Student: The target is PTS lactose/cellobiose transporter subunit IIA from Entomoplasmatales.

Target sequence: MEKVSTIDISMQLIGISGDSKATALVAIKKAKSGDFDKAWELCNTAKEKLTEVHKIHAEIIQTEAAGKNYDINTLYIHAQDHFTSAMIINDLAENIIELYELNKK

Starting nanobody, numbered sequentially along the chain: QVQLQESGGGLVQAGGSLRLSCAASGGIFGLNAMGWFRQAPGKEREFVAASKWNGGSTYYADSVRGRFTISRDNAKNTVYLEMNSLKPEDTAVYYCAARNRGLADADDLSLWDFWGQGTQVTVSS

Predicted structure:
């Protein structure tokens, strides 16, 4: 019984999610140093990268709803961990940047 | 680009209520906050209320606190301003605004990136 390969999707999820997380973490550092214009620019860039990950994830769900089975393996699970952590880091980054802005007053 | 369209303005008697709507379209994914400003004839545009796009944080000008409520419907990409106990002093053009940052310094006009065309609210005595 053939399964749909997940290698390319997993590498895309890891790469894009990793970029998004790194960008969001740099955004926090900019806020810590008082550069709020750059902090919000980077935060929004990280969120745009995350939109691409959401599109990939939606494709996976649609393929499975159509009755096809993805090859679920350790790399695929690891890629999902990167996706989840990117979502969490982006949500936290928005709040942390706002806290730095509020505390500068 | 983000586009904002207000609706719901009109004429209302003092003590009455009115609900303004602002629908956002275009590249809205990066929005962090939406809000309302108003401008009476011969006066500077002033802050009314703001809400974070995600989460429940809200902020109000002192002159409207307790009378106006800002809310949002993320499924429709729309923010609302429910105005109760309206006074003649509330007469103004009301503008919807949006920005790519949180609510710090929400009353600073220069920190709002996108603006609607405005809707007239007139409160008669």
């Amino acid at each position: 019984m053939e399964k749909v390969s997940t290698i390319d999707i997993s590498m895309q999820l890891i790469g894009i999610s990793g970029d998004s997380k790194a960008t969001a973490l740099v955004a926090i550092k900019k806020a810590k140093s008082g550069d709020f214009d750059k902090a919000w620019e980077l935060c929004n860039t990280a969120k745009e990268k995350l939109t691409e990950v959401h599109k990939i994830h939606a494709e996976i769900i649609q393929t499975e709803a159509a009755g096809k089975n993805y090859d679920i393996n350790t790399l695929y699970i690891h890629a999902q961990d990167h996706f989840t952590s990117a979502m969490i880091i982006n949500d936290l980054a928005e709040n942390i940047i706002e806290l730095y802005e509020l505390n500068k007053k | 680009q983000v586009q904002l369209q207000e609706s719901g303005g009109g004429l209302v008697q003092a003590g009455g209520s009115l609900r303004l709507s602002c629908a956002a379209s275009g590249g809205i994914f990066g929005l962090n906050a939406m809000g309302w400003f108003r401008q009476a004839p011969g006066k500077e545009r002033e802050f009314v209320a703001a809400s974070k796009w995600n989460g429940g944080s809200t902020y109000y000008a002192d002159s409207v606190r307790g009378r106006f409520t800002i809310s949002r419907d993320n499924a429709k990409n729309t923010v609302y301003l429910e105005m109760n106990s309206l006074k003649p002093e509330d007469t103004a053009v009301y503008y919807c605004a949006a920005r790519n940052r949180g609510l710090a310094d929400a009353d600073d006009l220069s920190l709002w990136d996108f603006w609607g065309q405005g809707t007239q609210v007139t409160v008669s005595s």

Tutor: Every structure and effect on binding here is a structure prediction model's estimate, and none is measured.

Student: What do F29L, G30L and M34V do in the nanobody's CDR1?

Tutor: The candidate outperforms the start in silico and becomes the incumbent. The start has no reliable docked position, but now Leu30 rests against the target's Lys47 and Glu48, and Leu29 grazes its Thr51. Val34 makes no lasting contact. Leucine can cover the hydrocarbon stems of charged residues, which may help, though no substitution is isolated.

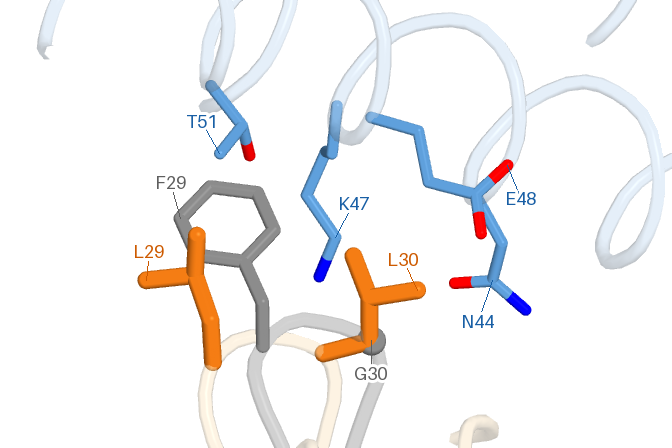
G30L and F29L near target Asn44, Lys47, Glu48 and Thr51, with old side chains gray, new ones orange and target residues blue. In every panel, a dashed line is a polar contact in that particular model; the text goes by what most predictions agree on, which may be fewer bonds.

Student: And A104V, in CDR3?

Tutor: It is predicted to be tolerated, without gain, so Ala104 stays. Valine keeps alanine's packing against target Glu101 and Leu102 and adds Glu98. Elsewhere, binder Asn32 trades its hydrogen bond to target Glu94 for bonds to Asn44 and Lys47, while Leu30 leaves Lys47 and binder Asp105 loses its salt bridge to target Lys104. These changes may cancel.

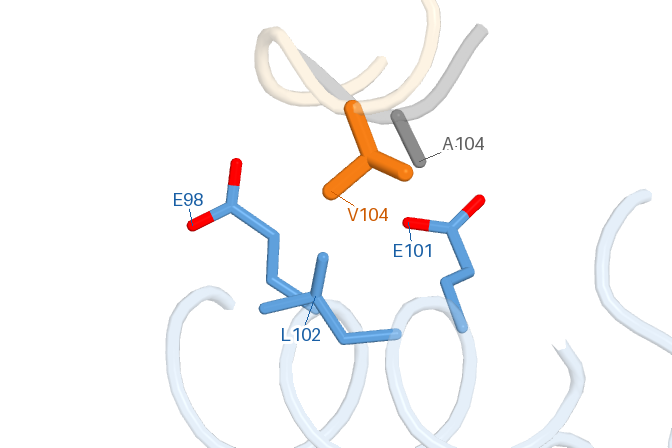
A104V beside target Glu98, Glu101 and Leu102.

Student: What about L30I?

Tutor: The modelled interaction gets weaker. Leu30 lies against target Lys47 and Glu48, whereas the isoleucine candidate cannot be placed with confidence. Both side chains are equally large and greasy, so isoleucine's branch near the backbone probably fits less well.

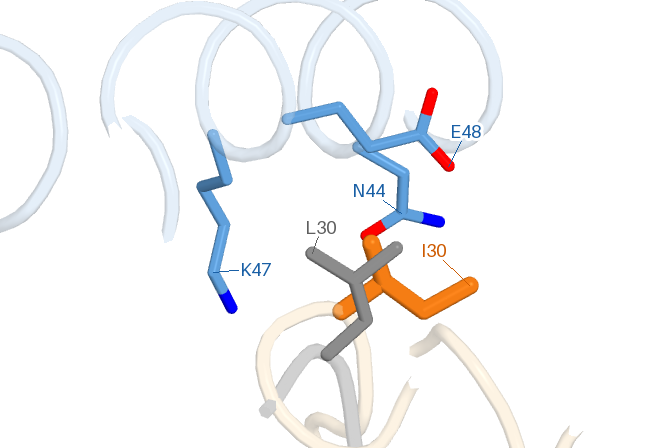
L30I with target Asn44, Lys47 and Glu48.

Student: How do G102L, L103K and A104G fare in CDR3?

Tutor: They are predicted to be very damaging. In the incumbent, Gly102 brushes target Trp40 and Glu98, Leu103's backbone hydrogen-bonds to Glu98, and Ala104 sits against Glu101 and Leu102. No dependable arrangement remains. Crowding at binder position 102 or lost packing at 104 could contribute.

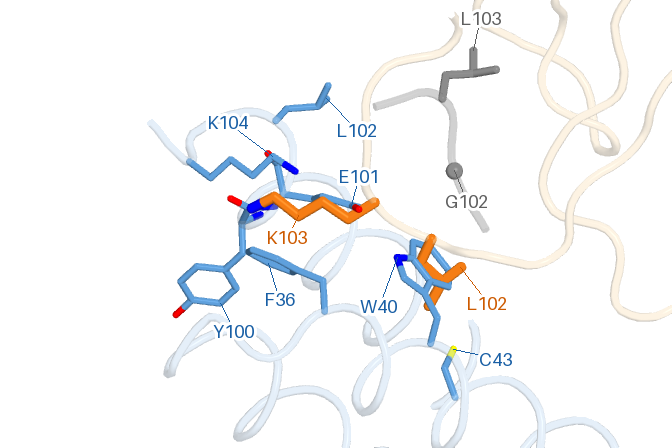
G102L and L103K overlaid on the earlier pose, near target Trp40, Glu101 and Leu102.

Student: What happens with L29S, G102F and A104L?

Tutor: This candidate underperforms badly in silico, with no convincing docking. Serine shortens the side chain that grazes target Thr51, while the other substitutions add bulk near Trp40, Glu98 and Leu102. The CDR3 loop may lack room, but the effects cannot be separated.

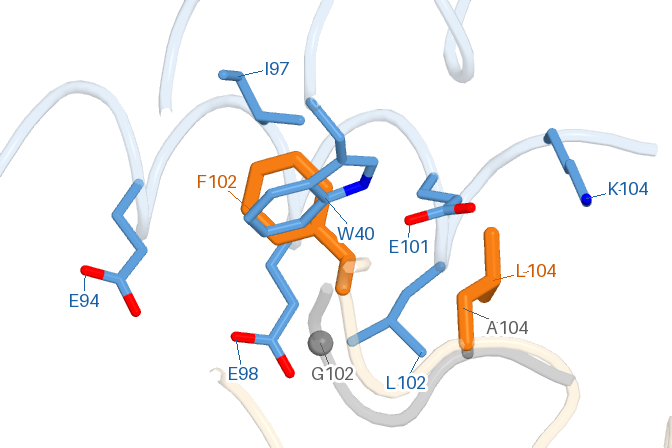
G102F and A104L overlaid on the earlier pose, near target Trp40, Glu98, Glu101 and Leu102.

Student: And A104E alone?

Tutor: A much weaker binder is expected. Alanine's packing against target Glu101 and Leu102 gives way to an uncertain placement. Since valine is tolerated, the likely trouble is a longer, negative side chain beside the target's Glu98 and Glu101.

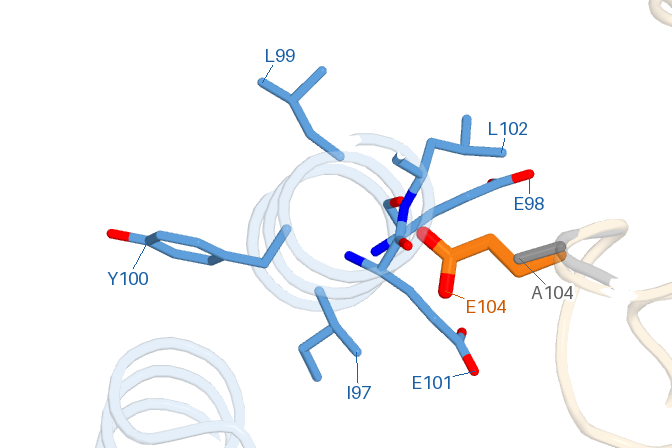
A104E overlaid on the earlier pose, near target Glu98, Glu101 and Leu102.

Student: What comes of N32F, K52Y and R101L, spread across the CDRs?

Tutor: The modelled interaction gets far weaker, and no reliable complex emerges. In the incumbent, Asn32 hydrogen-bonds to target Glu94, Lys52 pairs with Glu98, and Arg101 forms salt bridges with Asp37 and Glu101; Asn32 and Arg101 also lean on Trp40. Uncharged, greasier replacements plausibly leave those acids without partners.

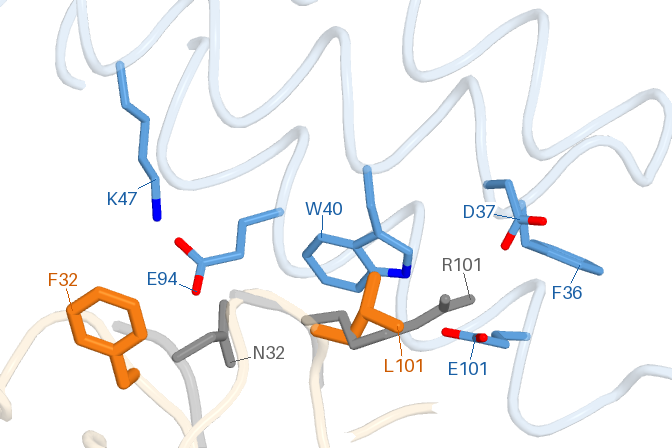
R101L and N32F overlaid on the earlier pose, near target Asp37, Trp40, Glu94 and Glu101.

Student: How about L30H, N32L and N100W?

Tutor: Together they are predicted to be severely damaging, leaving the docking unresolved. Histidine is more polar than the leucine covering target Lys47 and Glu48, and Leu32 cannot copy asparagine's hydrogen bond to Glu94. Tryptophan adds bulk where the backbone of binder Asn100 bonds to target Asn44. Any of these could matter.

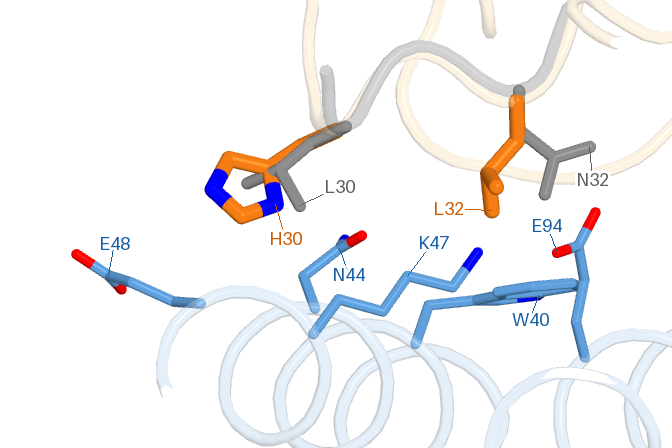
L30H and N32L with target Trp40, Lys47, Glu48 and Glu94.

Student: What does N32R do?

Tutor: It outperforms the incumbent by a wide margin in silico and replaces it. Asparagine touches target Trp40 and hydrogen-bonds to Glu94. Arginine packs against both, forms a salt bridge with Glu94 and hydrogen-bonds to Asn44. Its reach and broad, positive tip apparently outweigh sitting near the target's positive Lys47 and losing binder Leu103's backbone bond to Glu98.

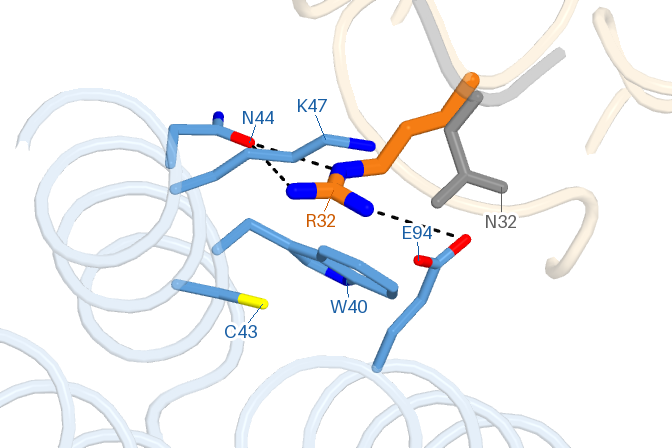
N32R among target Trp40, Asn44, Lys47 and Glu94.

Student: And N100K, in CDR3?

Tutor: Predicted binding is essentially unchanged, so it is not adopted. Asparagine and lysine both hydrogen-bond to target Asn44 through the backbone, which may be why the side chain matters little.

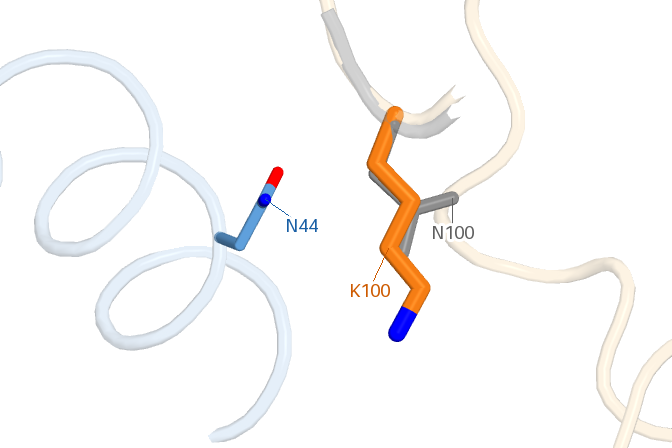
N100K beside target Asn44.

Student: What about L29A, R32Y and A33G?

Tutor: The candidate is expected to be a much weaker binder. Tyr32 retains the packing on target Trp40 and Glu94 and the bond to Asn44, but loses the salt bridge, a plausible cost. Ala29 still skims Lys47 but no longer Thr51. Neither residue at binder position 33 holds a contact.

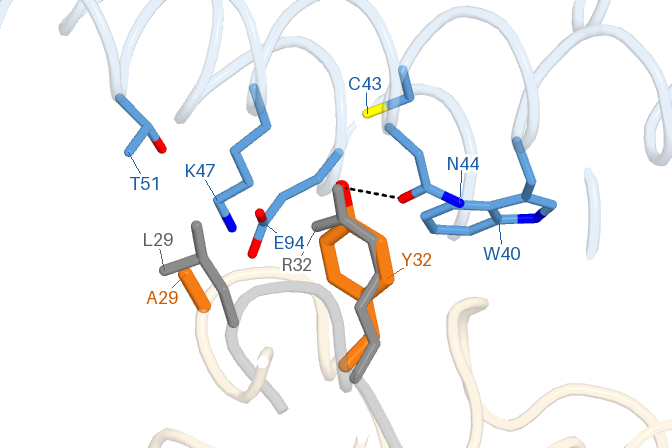
R32Y and L29A with target Trp40, Asn44, Lys47, Thr51 and Glu94.

Student: And A33G by itself?

Tutor: It is predicted to be tolerated, and the incumbent stands. Neither alanine nor glycine engages the target consistently, which points to L29A, R32Y or the combination for the preceding loss.

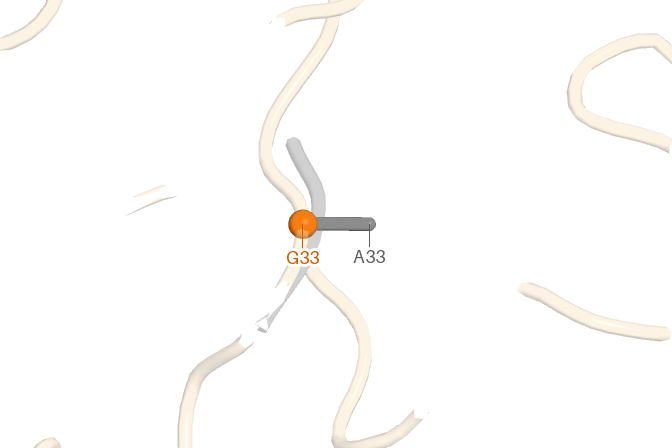
A33G, with no target residue close enough to draw.

Student: What does L31I change?

Tutor: The modelled interaction stays about level, so Leu31 remains. Neither side chain has a lasting target contact, presumably why this swap matters less here than at position 30.

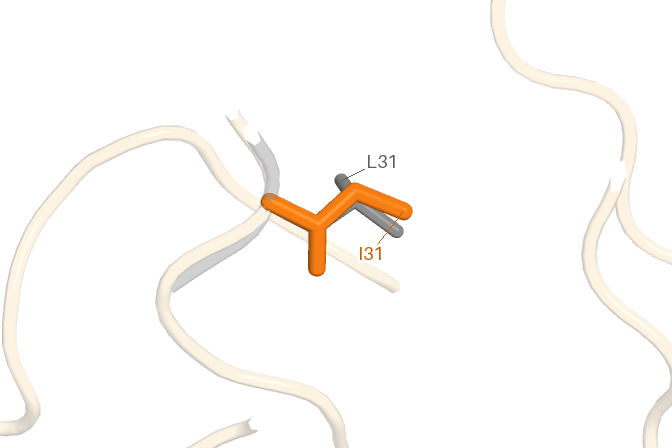
L31I, with no target residue near enough to show.

Student: How does R101W fare?

Tutor: It underperforms heavily in silico and has no trustworthy placement. Arg101 lies against target Trp40 while bridging to Asp37 and Glu101. Tryptophan offers a flat surface but no charge, suggesting that packing alone cannot serve this acidic site.

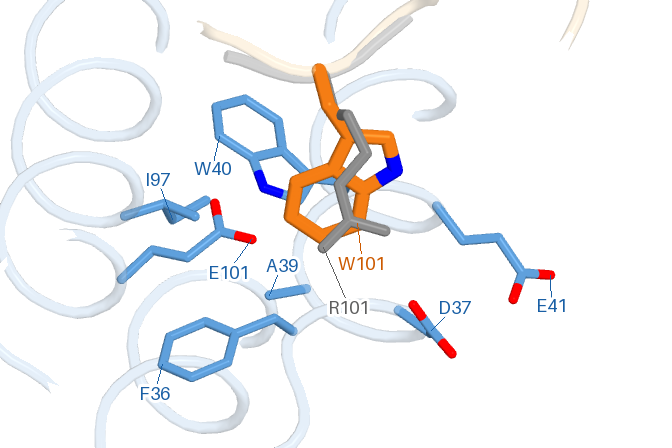
R101W overlaid on the earlier pose, near target Asp37, Trp40 and Glu101.

Student: And R32I, R101T and A104V together?

Tutor: The predicted damage is large, and the complex is no longer well defined. Short, neutral residues cannot reproduce the arginines' salt bridges to target Glu94, Asp37 and Glu101. Val104, replacing the alanine against target Leu102, is tolerated in an earlier background, so the lost arginines are likelier causes.

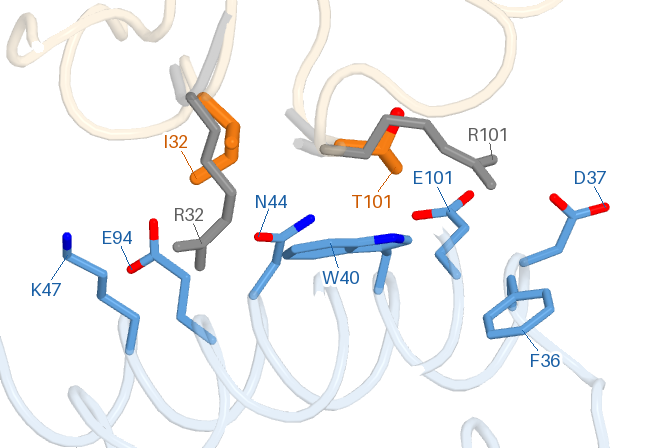
R32I and R101T overlaid on the earlier pose, near target Asp37, Trp40, Glu94 and Glu101.

Student: What happens with I28T, L31I and N100K?

Tutor: This is expected to be a stronger binder, and it becomes the incumbent. Positions 28 and 31 still make no sustained contact, and Lys100 keeps the backbone bond to target Asn44. Binder Leu29, however, now settles against Lys47 and Glu48, perhaps through a subtle CDR1 adjustment. L31I and N100K are each neutral alone, but I28T is never isolated, so it and the combination are both possible causes.

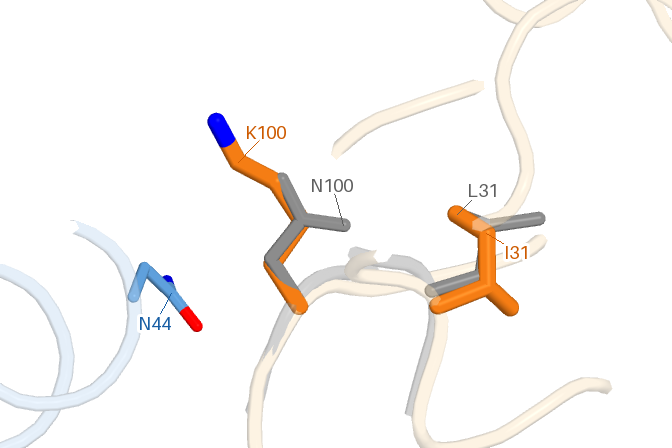
N100K and L31I, with target Asn44.

Student: What about L29N, R32K and K100E?

Tutor: The modelled interaction weakens. Leu29 packs against target Lys47, Glu48 and Thr51, whereas asparagine only brushes Lys47 and Thr51. Lys32 keeps the packing and the Asn44 bond but misses the Glu94 salt bridge, hinting that arginine's geometry matters as well as its charge. Glu100 preserves the backbone bond, though its negative charge may also contribute to the loss.

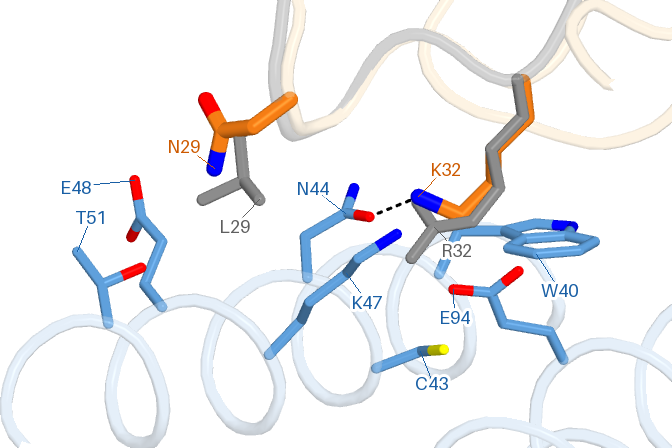
R32K and L29N with target Trp40, Asn44, Lys47, Glu48, Thr51 and Glu94.

Student: And L29R, R32Y and L103Y?

Tutor: The candidate falls far behind in silico, and the nanobody shifts on the target. Arg29 leaves leucine's patch for a salt bridge with target Glu41, and Leu30 loses its packing on Asn44, Lys47 and Glu48. Tyr32 packs against Trp40, Cys43, Asn44 and Glu94, but offers Glu94 a hydrogen bond instead of a salt bridge. Position 103 still just grazes Glu98. Binder Ile31 gains a backbone bond to Asn44, and Lys52 pairs with Glu94 while approaching the like-charged Lys47. These new contacts apparently cannot compensate.

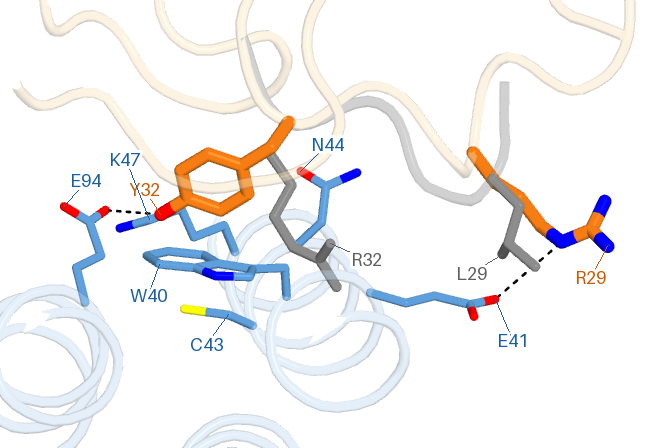
R32Y and L29R near target Trp40, Glu41, Asn44 and Glu94, with the old binder laid onto the new pose.

Student: What do L29T, L30I and R101W do?

Tutor: A far weaker binder is expected, with no credible docking. They replace the leucines covering target Asn44, Lys47, Glu48 and Thr51, and the arginine bridging Asp37 and Glu101. L30I and R101W are each predicted to be damaging alone, so this says little about threonine.

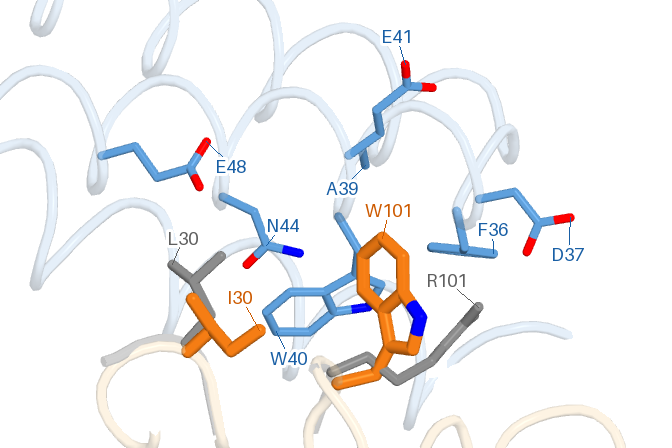
R101W and L30I overlaid on the earlier pose, near target Asp37, Trp40, Asn44 and Glu48.

Student: Which design is best overall?

Tutor: The incumbent carrying I28T, F29L, G30L, L31I, N32R, M34V and N100K. It far outperforms the start in silico, with moderate confidence in its predicted interface.

Final sequence: QVQLQESGGGLVQAGGSLRLSCAASGGTLLIRAVGWFRQAPGKEREFVAASKWNGGSTYYADSVRGRFTISRDNAKNTVYLEMNSLKPEDTAVYYCAARKRGLADADDLSLWDFWGQGTQVTVSS

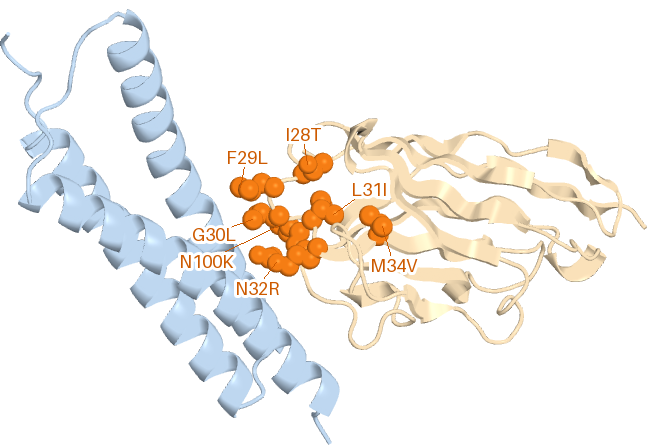
The whole final complex, with the target pale blue, the binder pale orange and side chains that differ from the start as orange spheres.

Student: What does this target want from a binder?

Tutor: The predictions favor positive side chains facing the acids on its helices, with arginines that also lie against its Trp40. Binder Arg32 pairs with Glu94 and bonds to Asn44, while Arg101 bridges Asp37 and Glu101; these have the clearest support from single substitutions. Binder Lys52 pairs with Glu98, and Asp105 with target Lys104, despite sitting near Glu101.

They also favor leucines at binder positions 29 and 30, covering the target's Asn44, Lys47, Glu48 and Thr51, and a small nonpolar residue at 104 against its Glu101 and Leu102. Position 100 bonds through its backbone and accepts asparagine or lysine.

They argue against removing either arginine, putting isoleucine at 30 or placing glutamate at 104. Bulk at binder position 102 also looks risky, though that evidence comes only from combined substitutions.